Nanobody variants against a DUF4911 protein

The starting design is a 119-residue nanobody that rests its CDR2 and CDR3 loops and one framework face against a DUF4911 domain-containing protein from Synergistales.

Target sequence: MGKMLQRDDLMMLPKKGFCKLLLSVPEPEIFYLSAIIDGYDNLGYIRKEDAPQDHVWVYFPLDMVSDVYEVLTLLKSEIDDLETVGELILMEE

Starting nanobody: QWQLVESGGGLVQAGGSLRLSCTASGFTFSLHLMGWYRQTAGNEREWVAFIFNSGSTLFADSVKGRFTISRDNAKNTVYLQMNSLKPEDTAVYYCAAFRLSPRIPSVYWGQGTPVTVSS

Predicted starting complex, target first:
């Protein structure tokens, strides 16, 4: 029997593993997005790397996914066209 | 209506092997991070292994090198191959399916399959 994903279910995620998620965001807003993400202690960081125009990667520990989603949701009220793209990607170390 | 049904649990001697299966229905299996947790009486569920849609895997340190995980999206099934079993692996094993999408996140849990490893 399953249930909708709740905050308590996200606490079941292991303290192991590192992930990335592709974000669509207008190029002029990337610096602001990066500054906000960097402002949270141990939340994650933004990198351009191989992302297409108007996209960036956000990198974070798997067990921080709930906090990252909350910050992104708040930022959608400030940054038009901020969206997540695709699925969460587990990184090999 | 969704389901996750575990099978393959049982009694095995230390050093032995078991293969657990978990078959899903009622949701889009291929979009989910699949994994296994285990629980002993009086304790919280402990994470064991994950397999992502990409095929990438992650293991708890206590089982790394002894357990492997695989998935067959065509059969909506995830497998946990448990080798070199130890008495401390004794637990009820639960299959889990996580969709870690900000749009429509979801988690589904199986009912569990008991595994006993005798010394």
């Amino acid at each position: 029997m399953g249930k909708m994903l709740q905050r308590d279910d996200l606490m079941m995620l292991p303290k192991k593993g590192f992930c990335k998620l592709l974000l669509s965001v207008p190029e002029p807003e990337i610096f602001y997005l990066s500054a906000i993400i960097d402002g949270y202690d141990n939340l994650g960081y933004i990198r351009k790397e191989d992302a297409p125009q108007d996209h960036v990667w956000v990198y974070f520990p798997l067990d921080m996914v709930s906090d990252v989603y909350e910050v992104l949701t708040l930022l959608k009220s400030e940054i038009d066209d901020l969206e997540t793209v695709g699925e969460l990607i587990l990184m090999e170390e | 209506q969704w389901q996750l049904v575990e099978s393959g649990g049982g009694l095995v001697q230390a050093g032995g092997s078991l293969r657990l299966s978990c078959t899903a229905s009622g949701f889009t299996f291929s979009l989910h991070l699949m994994g296994w947790y285990r629980q002993t009486a009086g304790n919280e569920r402990e994470w064991v292994a994950f397999i992502f849609n990409s095929g990438s895997t992650l293991f708890a340190d206590s089982v790394k090198g002894r357990f492997t995980i695989s998935r067959d999206n065509a059969k909506n099934t995830v497998y946990l191959q448990m080798n070199s079993l130890k008495p401390e692996d004794t637990a009820v094993y639960y299959c889990a399916a996580f969709r870690l999408s900000p749009r429509i996140p979801s988690v589904y849990w199986g009912q569990g399959t008991p595994v006993t490893v005798s010394s």

Every structure and every effect on binding described here is predicted by computation rather than measured. Numbering runs sequentially along each chain and follows no antibody scheme.

The binder's Tyr37, Arg45 and Trp109 gather around target Met12, while its Asp61 forms a salt bridge with target Lys16. CDR2 covers target Leu13, Pro14, Leu62 and Leu90, and CDR3 reaches from target Leu5 across to Tyr69 and Glu87.

1. What happens when the binder's CDR3 takes Pro102 to Leu and Val107 to Leu? The candidate ranks worse than the start. Leu102 keeps proline's contacts with target Tyr69 and Thr84 and adds Leu72 and Leu82, while Leu107 meets target Leu5 and Asp9 as valine does. The wider contact does not explain the decline, though losing proline's rigidity might.

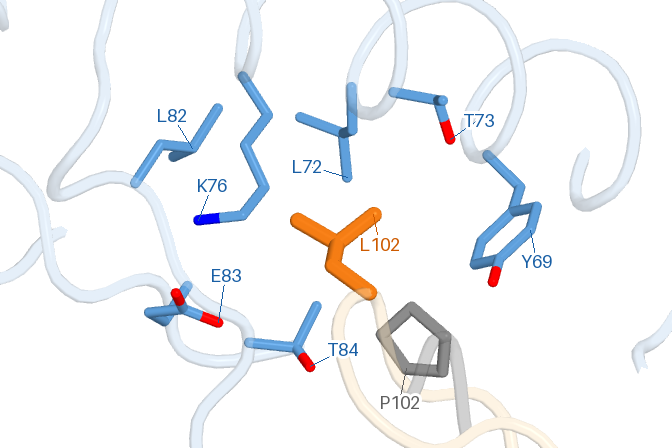
Pro102 to Leu near target Tyr69, Leu72, Leu82 and Thr84, with the old side chain gray, the new one orange and target residues blue. The close-ups each come from a single predicted structure, whose polar contacts are dashed; the text counts only contacts that most of the models share.

2. How does Pro102 to Leu fare alongside Phe98 to Tyr and Val107 to Ala? This CDR3 combination ranks far worse, and no reliable placement emerges. Tyrosine brings a hydroxyl to a ring that lies against target Leu13, and alanine offers less surface to target Leu5 and Asp9. Either could contribute, as could losing the proline.

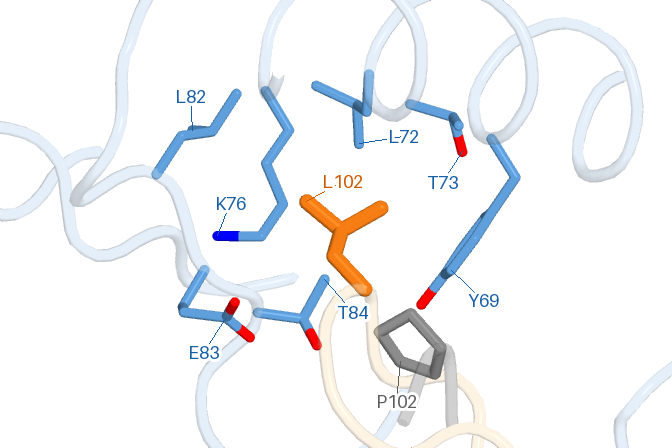
Pro102 to Leu beside target Tyr69, Leu72 and Thr84.

3. What does Leu100 to Phe do alone? In the starting design, it is expected to hurt. This CDR3 leucine touches target Leu88 and hydrogen-bonds through its backbone to target Tyr69. With phenylalanine the pose is uncertain, so contacts cannot show whether the trouble lies with the ring or the loop around it.

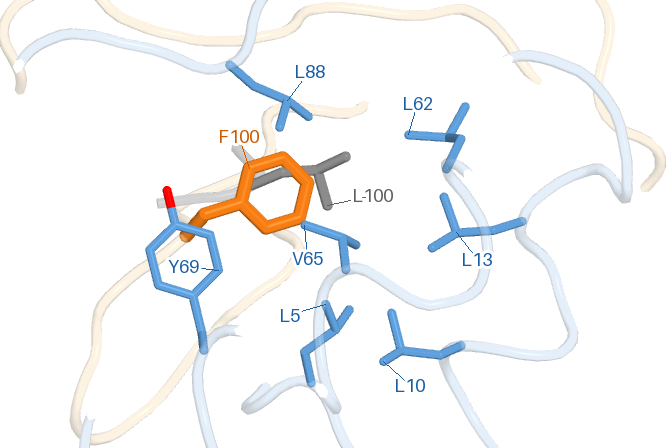
Leu100 to Phe among target Leu13, Val65, Tyr69 and Leu88.

4. What about Phe98 to Gly with Pro102 to Val? The pair ranks far worse and leaves the binder's position in doubt. Glycine removes the ring that meets target Leu13, and valine replaces the proline beside target Tyr69 and Thr84. Both substitutions could also make CDR3 more flexible.

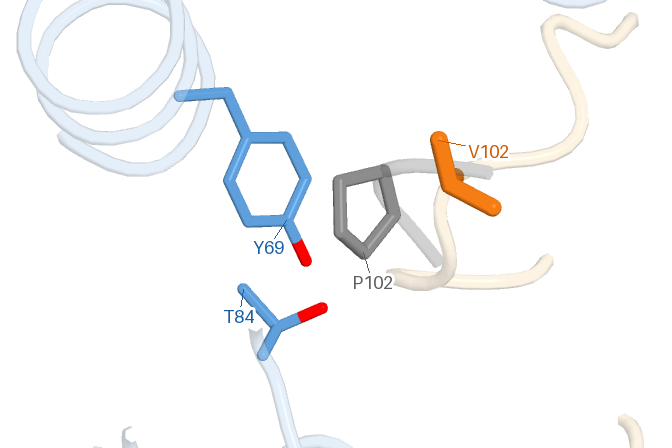
Pro102 to Val, overlaid on the earlier design's pose, near target Tyr69 and Thr84.

5. Where do Ser56 to Arg, Leu100 to Phe and Ser101 to Asp leave the design? It ranks far worse, without a dependable pose. In the start, Ser56 of CDR2 lies against target Leu90, and Ser101 of CDR3 grazes target Tyr69. A long, charged arginine may suit that leucine poorly, but its effect is not isolated.

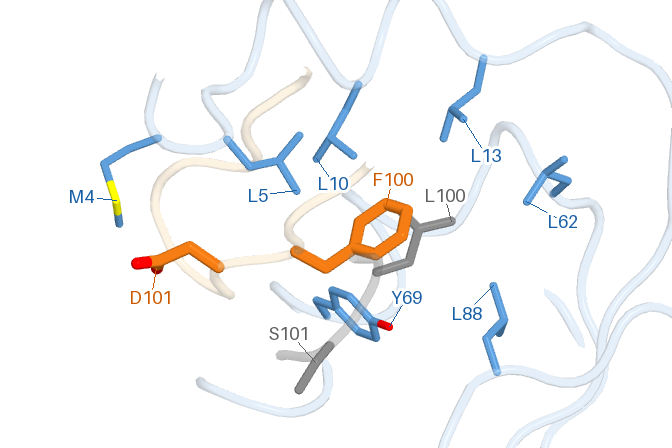
Leu100 to Phe and Ser101 to Asp, set on the earlier pose, near target Leu13, Tyr69 and Leu88.

6. How does CDR3 respond to Phe98 to Trp, Ser101 to Asp and Arg103 to Ser? The candidate ranks better and becomes the running best, carrying all three forward. Where phenylalanine meets only target Leu13, tryptophan also reaches Leu5, Asp9 and Met12. Position 101 still just brushes target Tyr69, and 103 has no lasting contact before or after. Nearby, binder Leu100 trades target Leu88 for Val65, and binder Pro102 loses target Thr84. The broader ring is a plausible cause, although the substitutions arrive together.

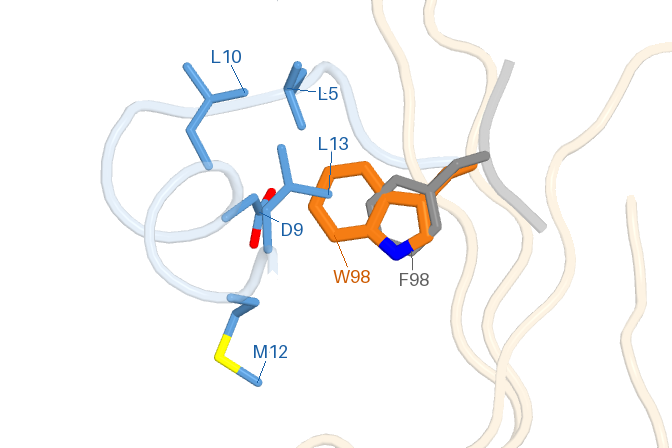
Phe98 to Trp with target Leu5, Asp9, Met12 and Leu13.

7. What follows from Leu58 to Asn in CDR2? It is expected to hurt greatly. Leucine rests against target Lys16 and Gly17, whereas the asparagine candidate cannot be placed with confidence. Lysine has a long hydrocarbon stem beneath its charge, which a short polar amide probably covers less well.

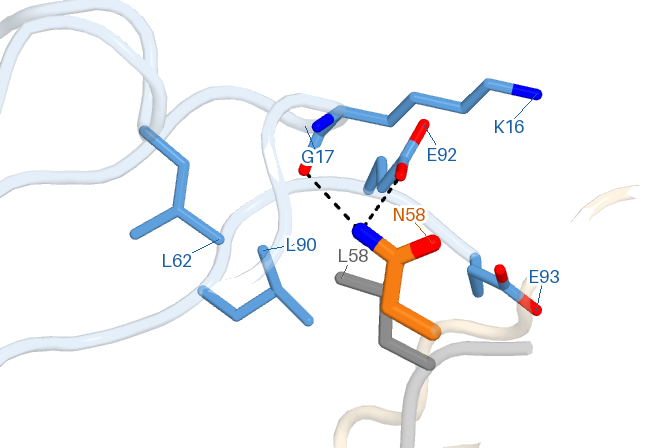
Leu58 to Asn near target Lys16, Gly17 and Leu90.

8. How does Trp98 to Tyr compare? It ranks worse than the running best. Tyrosine keeps target Leu13 and picks up Leu10 but gives up Leu5, Asp9 and Met12. Binder Pro105 also shifts from target Leu5 to Leu10, and binder Pro102 regains target Thr84. This lone substitution suggests that tryptophan's larger surface matters here.

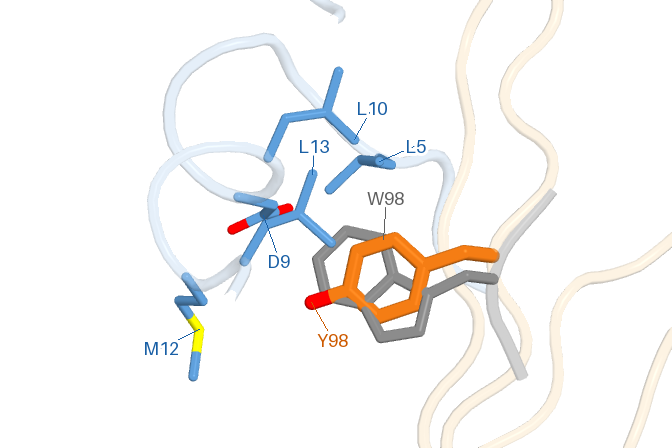
Trp98 to Tyr with target Leu5, Asp9, Leu10, Met12 and Leu13.

9. And Leu58 to Arg? This candidate ranks far worse, with no trustworthy arrangement of the two chains. Arginine would replace leucine's nonpolar contact with a positive charge beside target Lys16, where binder Lys64 already sits close. Repulsion is a reasonable guess, as is simply losing leucine's fit.

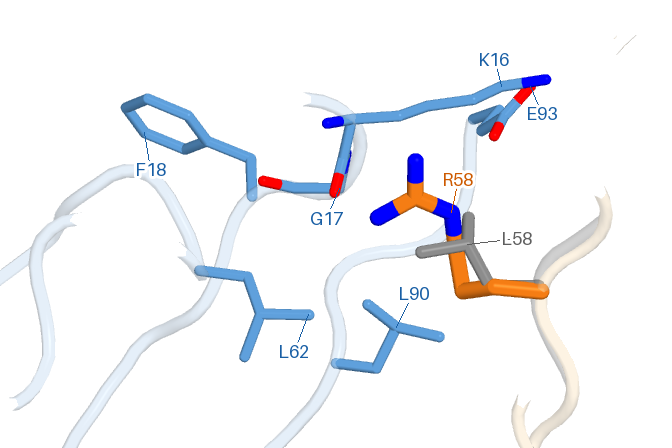
Leu58 to Arg, placed on the earlier pose, beside target Lys16, Gly17 and Leu90.

10. What comes of pairing Asn53 to Thr with Leu100 to Phe? The pair ranks far better, and both enter the running best. Position 53 in CDR2 only skims target Glu87 either way. Leu100 touches target Val65 and makes a backbone hydrogen bond to Tyr69, whereas Phe100 nestles among target Leu13, Val65, Tyr69 and Leu88, apparently filling a hydrophobic hollow. Since the same substitution ranks worse in candidate 3, its value seems to depend on the other changes now present.

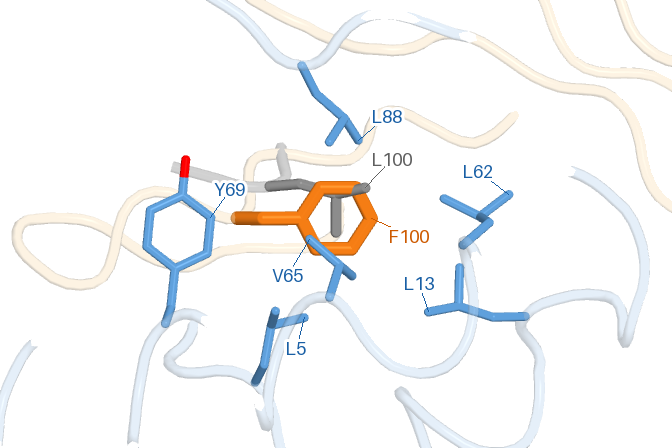
Leu100 to Phe amid target Leu13, Val65, Tyr69 and Leu88.

11. What is the effect of Phe50 to Trp, Ser106 to Gly and Tyr108 to Asp? Together they are expected to hurt badly, and the pose becomes unreliable. In the running best, Phe50 of CDR2 fits against target Leu13, Pro14 and Leu62, where tryptophan may be too bulky. In CDR3, Ser106 grazes target Lys3 and Leu5, and Tyr108 covers target Met1 and Gly2, so those replacements may also count.

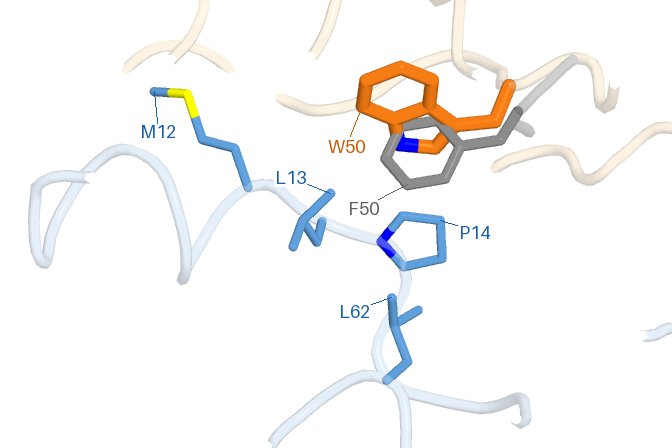
Phe50 to Trp near target Met12, Leu13, Pro14 and Leu62.

12. How do Leu58 to Tyr and Asp101 to Leu perform? They rank far worse, yielding no convincing complex. Leu58 by now touches target Leu90 as well as Lys16 and Gly17, while Asp101 hardly meets target Tyr69. Given candidates 7 and 9, losing Leu58 is the likelier cause.

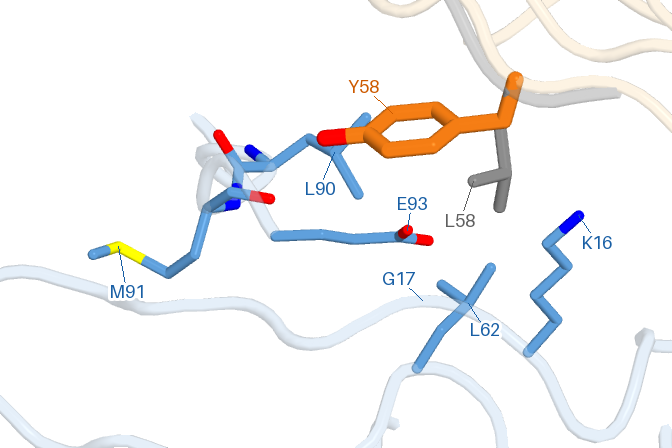
Leu58 to Tyr, overlaid on the earlier pose, near target Lys16, Gly17 and Leu90.

13. What if Phe50 to Trp comes with Trp98 to Phe and Tyr108 to Gln? The result ranks far worse, and its placement is unsettled. It enlarges the ring beside target Pro14, shrinks the one spanning target Leu5 and Leu13, and removes the one on target Met1 and Gly2. Any of these could disturb the fit.

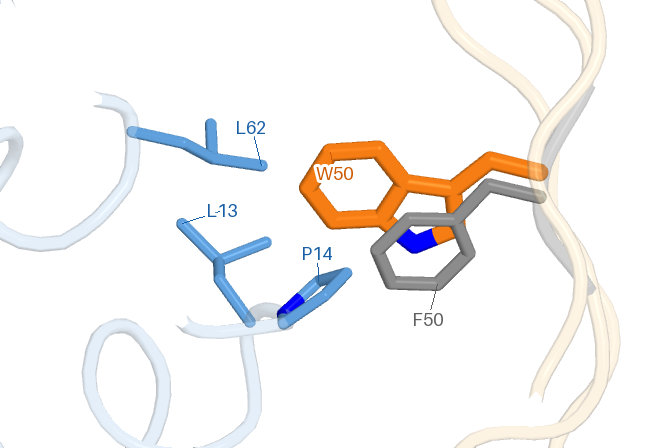
Phe50 to Trp beside target Leu13, Pro14 and Leu62.

14. How does the binder take Arg99 to Gly with Ser106 to Pro? These are expected to hurt substantially, and no firm pose results. In the running best, both CDR3 residues only brush the target near Leu5, so those contacts explain little. Glycine and proline may reshape the loop, and removing arginine rules out the salt bridge to target Glu87 seen in the start.

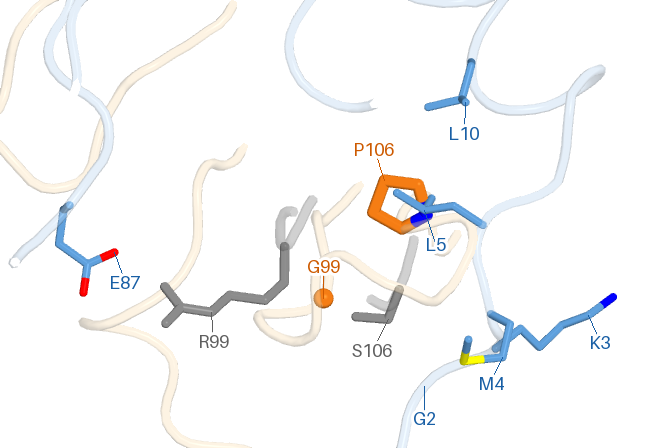
Ser106 to Pro and Arg99 to Gly, set on the earlier pose, with target Lys3, Leu5 and Glu87.

15. Where does a candidate with Phe52 to Leu, Arg99 to His and Ile104 to Val rank? Far worse, with its position on the target unresolved. Phe52 in CDR2 lies against target Cys19, Leu62, Leu88 and Leu90, while the two CDR3 residues make little or no contact. Leucine may underfill that nonpolar patch, though losing Arg99 could also matter.

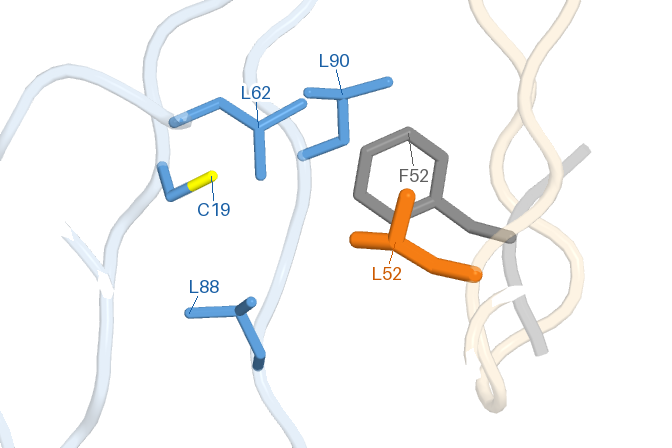
Phe52 to Leu among target Cys19, Leu62, Leu88 and Leu90.

16. What do Trp98 to Tyr, Phe100 to Leu and Pro102 to Ile do together? They rank far worse. Tyr98 retains only target Leu13, Leu100 only target Val65, and Ile102 scarcely reaches target Tyr69. Binder Phe52 also loses target Cys19 and Leu88, and binder Tyr108 loses target Gly2. A new hydrogen bond from binder Thr53 to target Glu87 apparently cannot offset so much lost packing.

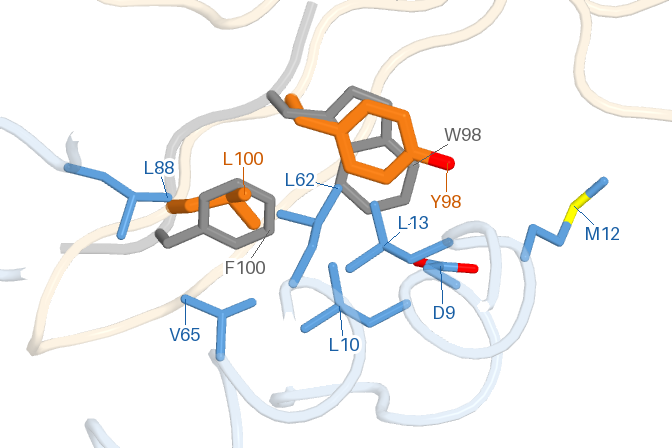
Phe100 to Leu and Trp98 to Tyr near target Met12, Leu13, Val65 and Leu88.

17. What about Phe100 to Leu by itself? It too ranks far worse. Leucine keeps target Val65 but loses the ring's packing against Leu13, Tyr69 and Leu88. Hydrogen bonds form from its backbone to target Tyr69 and from binder Thr53 to target Glu87, seemingly without compensating. This isolates phenylalanine as important in the running best.

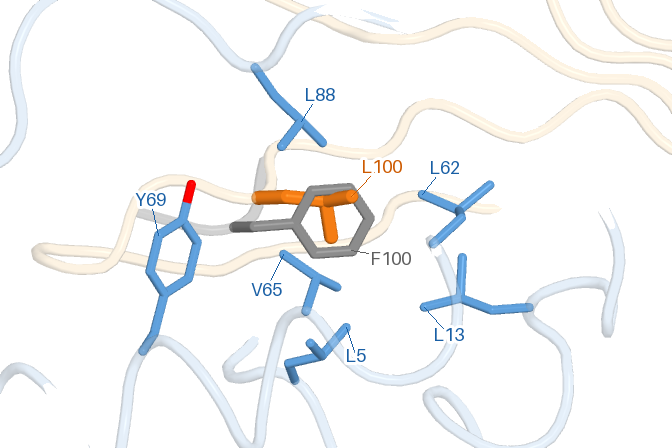
Phe100 to Leu with target Leu13, Val65, Tyr69 and Leu88.

18. What does Ile104 to Glu bring to CDR3? It is expected to help, and it joins the running best. Neither side chain stays in touch with the target, so contacts do not explain the gain. A charged residue may simply suit a solvent-facing position better than a hydrophobic one.

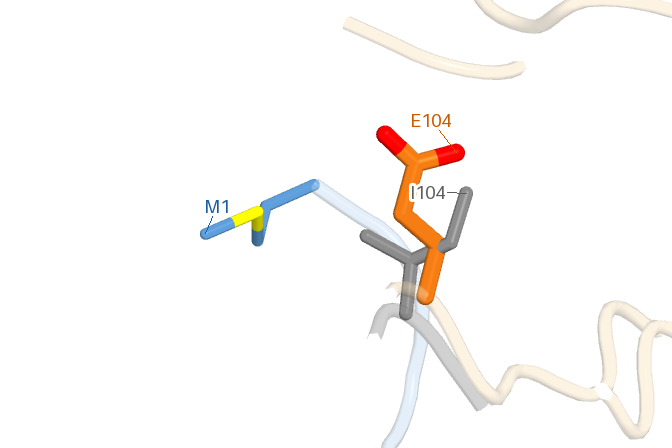
Ile104 to Glu with target Met1.

Candidate 18 is the best overall and ranks far better than the start, with a confidently predicted interface. It carries Asn53 to Thr, Phe98 to Trp, Leu100 to Phe, Ser101 to Asp, Arg103 to Ser and Ile104 to Glu.

Final nanobody: QWQLVESGGGLVQAGGSLRLSCTASGFTFSLHLMGWYRQTAGNEREWVAFIFTSGSTLFADSVKGRFTISRDNAKNTVYLQMNSLKPEDTAVYYCAAWRFDPSEPSVYWGQGTPVTVSS

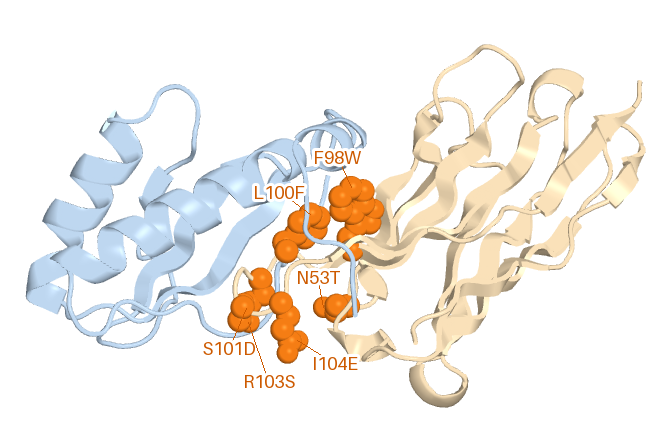
The whole final complex, with the target pale blue, the binder pale orange and side chains that differ from the start as orange spheres.

For this target, the predictions favor large aromatic side chains in CDR3 around target Leu13. Binder Trp98 extends toward target Leu5, Asp9 and Met12, and binder Phe100 toward target Val65, Tyr69 and Leu88. Phe100 is favored only in a background that includes Trp98 and the other retained substitutions at 53, 101 and 103. Away from the interface, glutamate is preferred to isoleucine at binder position 104.

They also favor keeping binder Leu58 against target Lys16 and Gly17, where polar or positive replacements rank far worse. Binder Phe50, Phe52, Arg99 and Pro102 look worth preserving, though that evidence comes from combined substitutions. The framework contacts with target Met12 and Lys16 persist in the final design but are untested. The predictions argue against shrinking the rings at 98 and 100 and, less certainly, against enlarging Phe50 or adding glycine or proline to CDR3.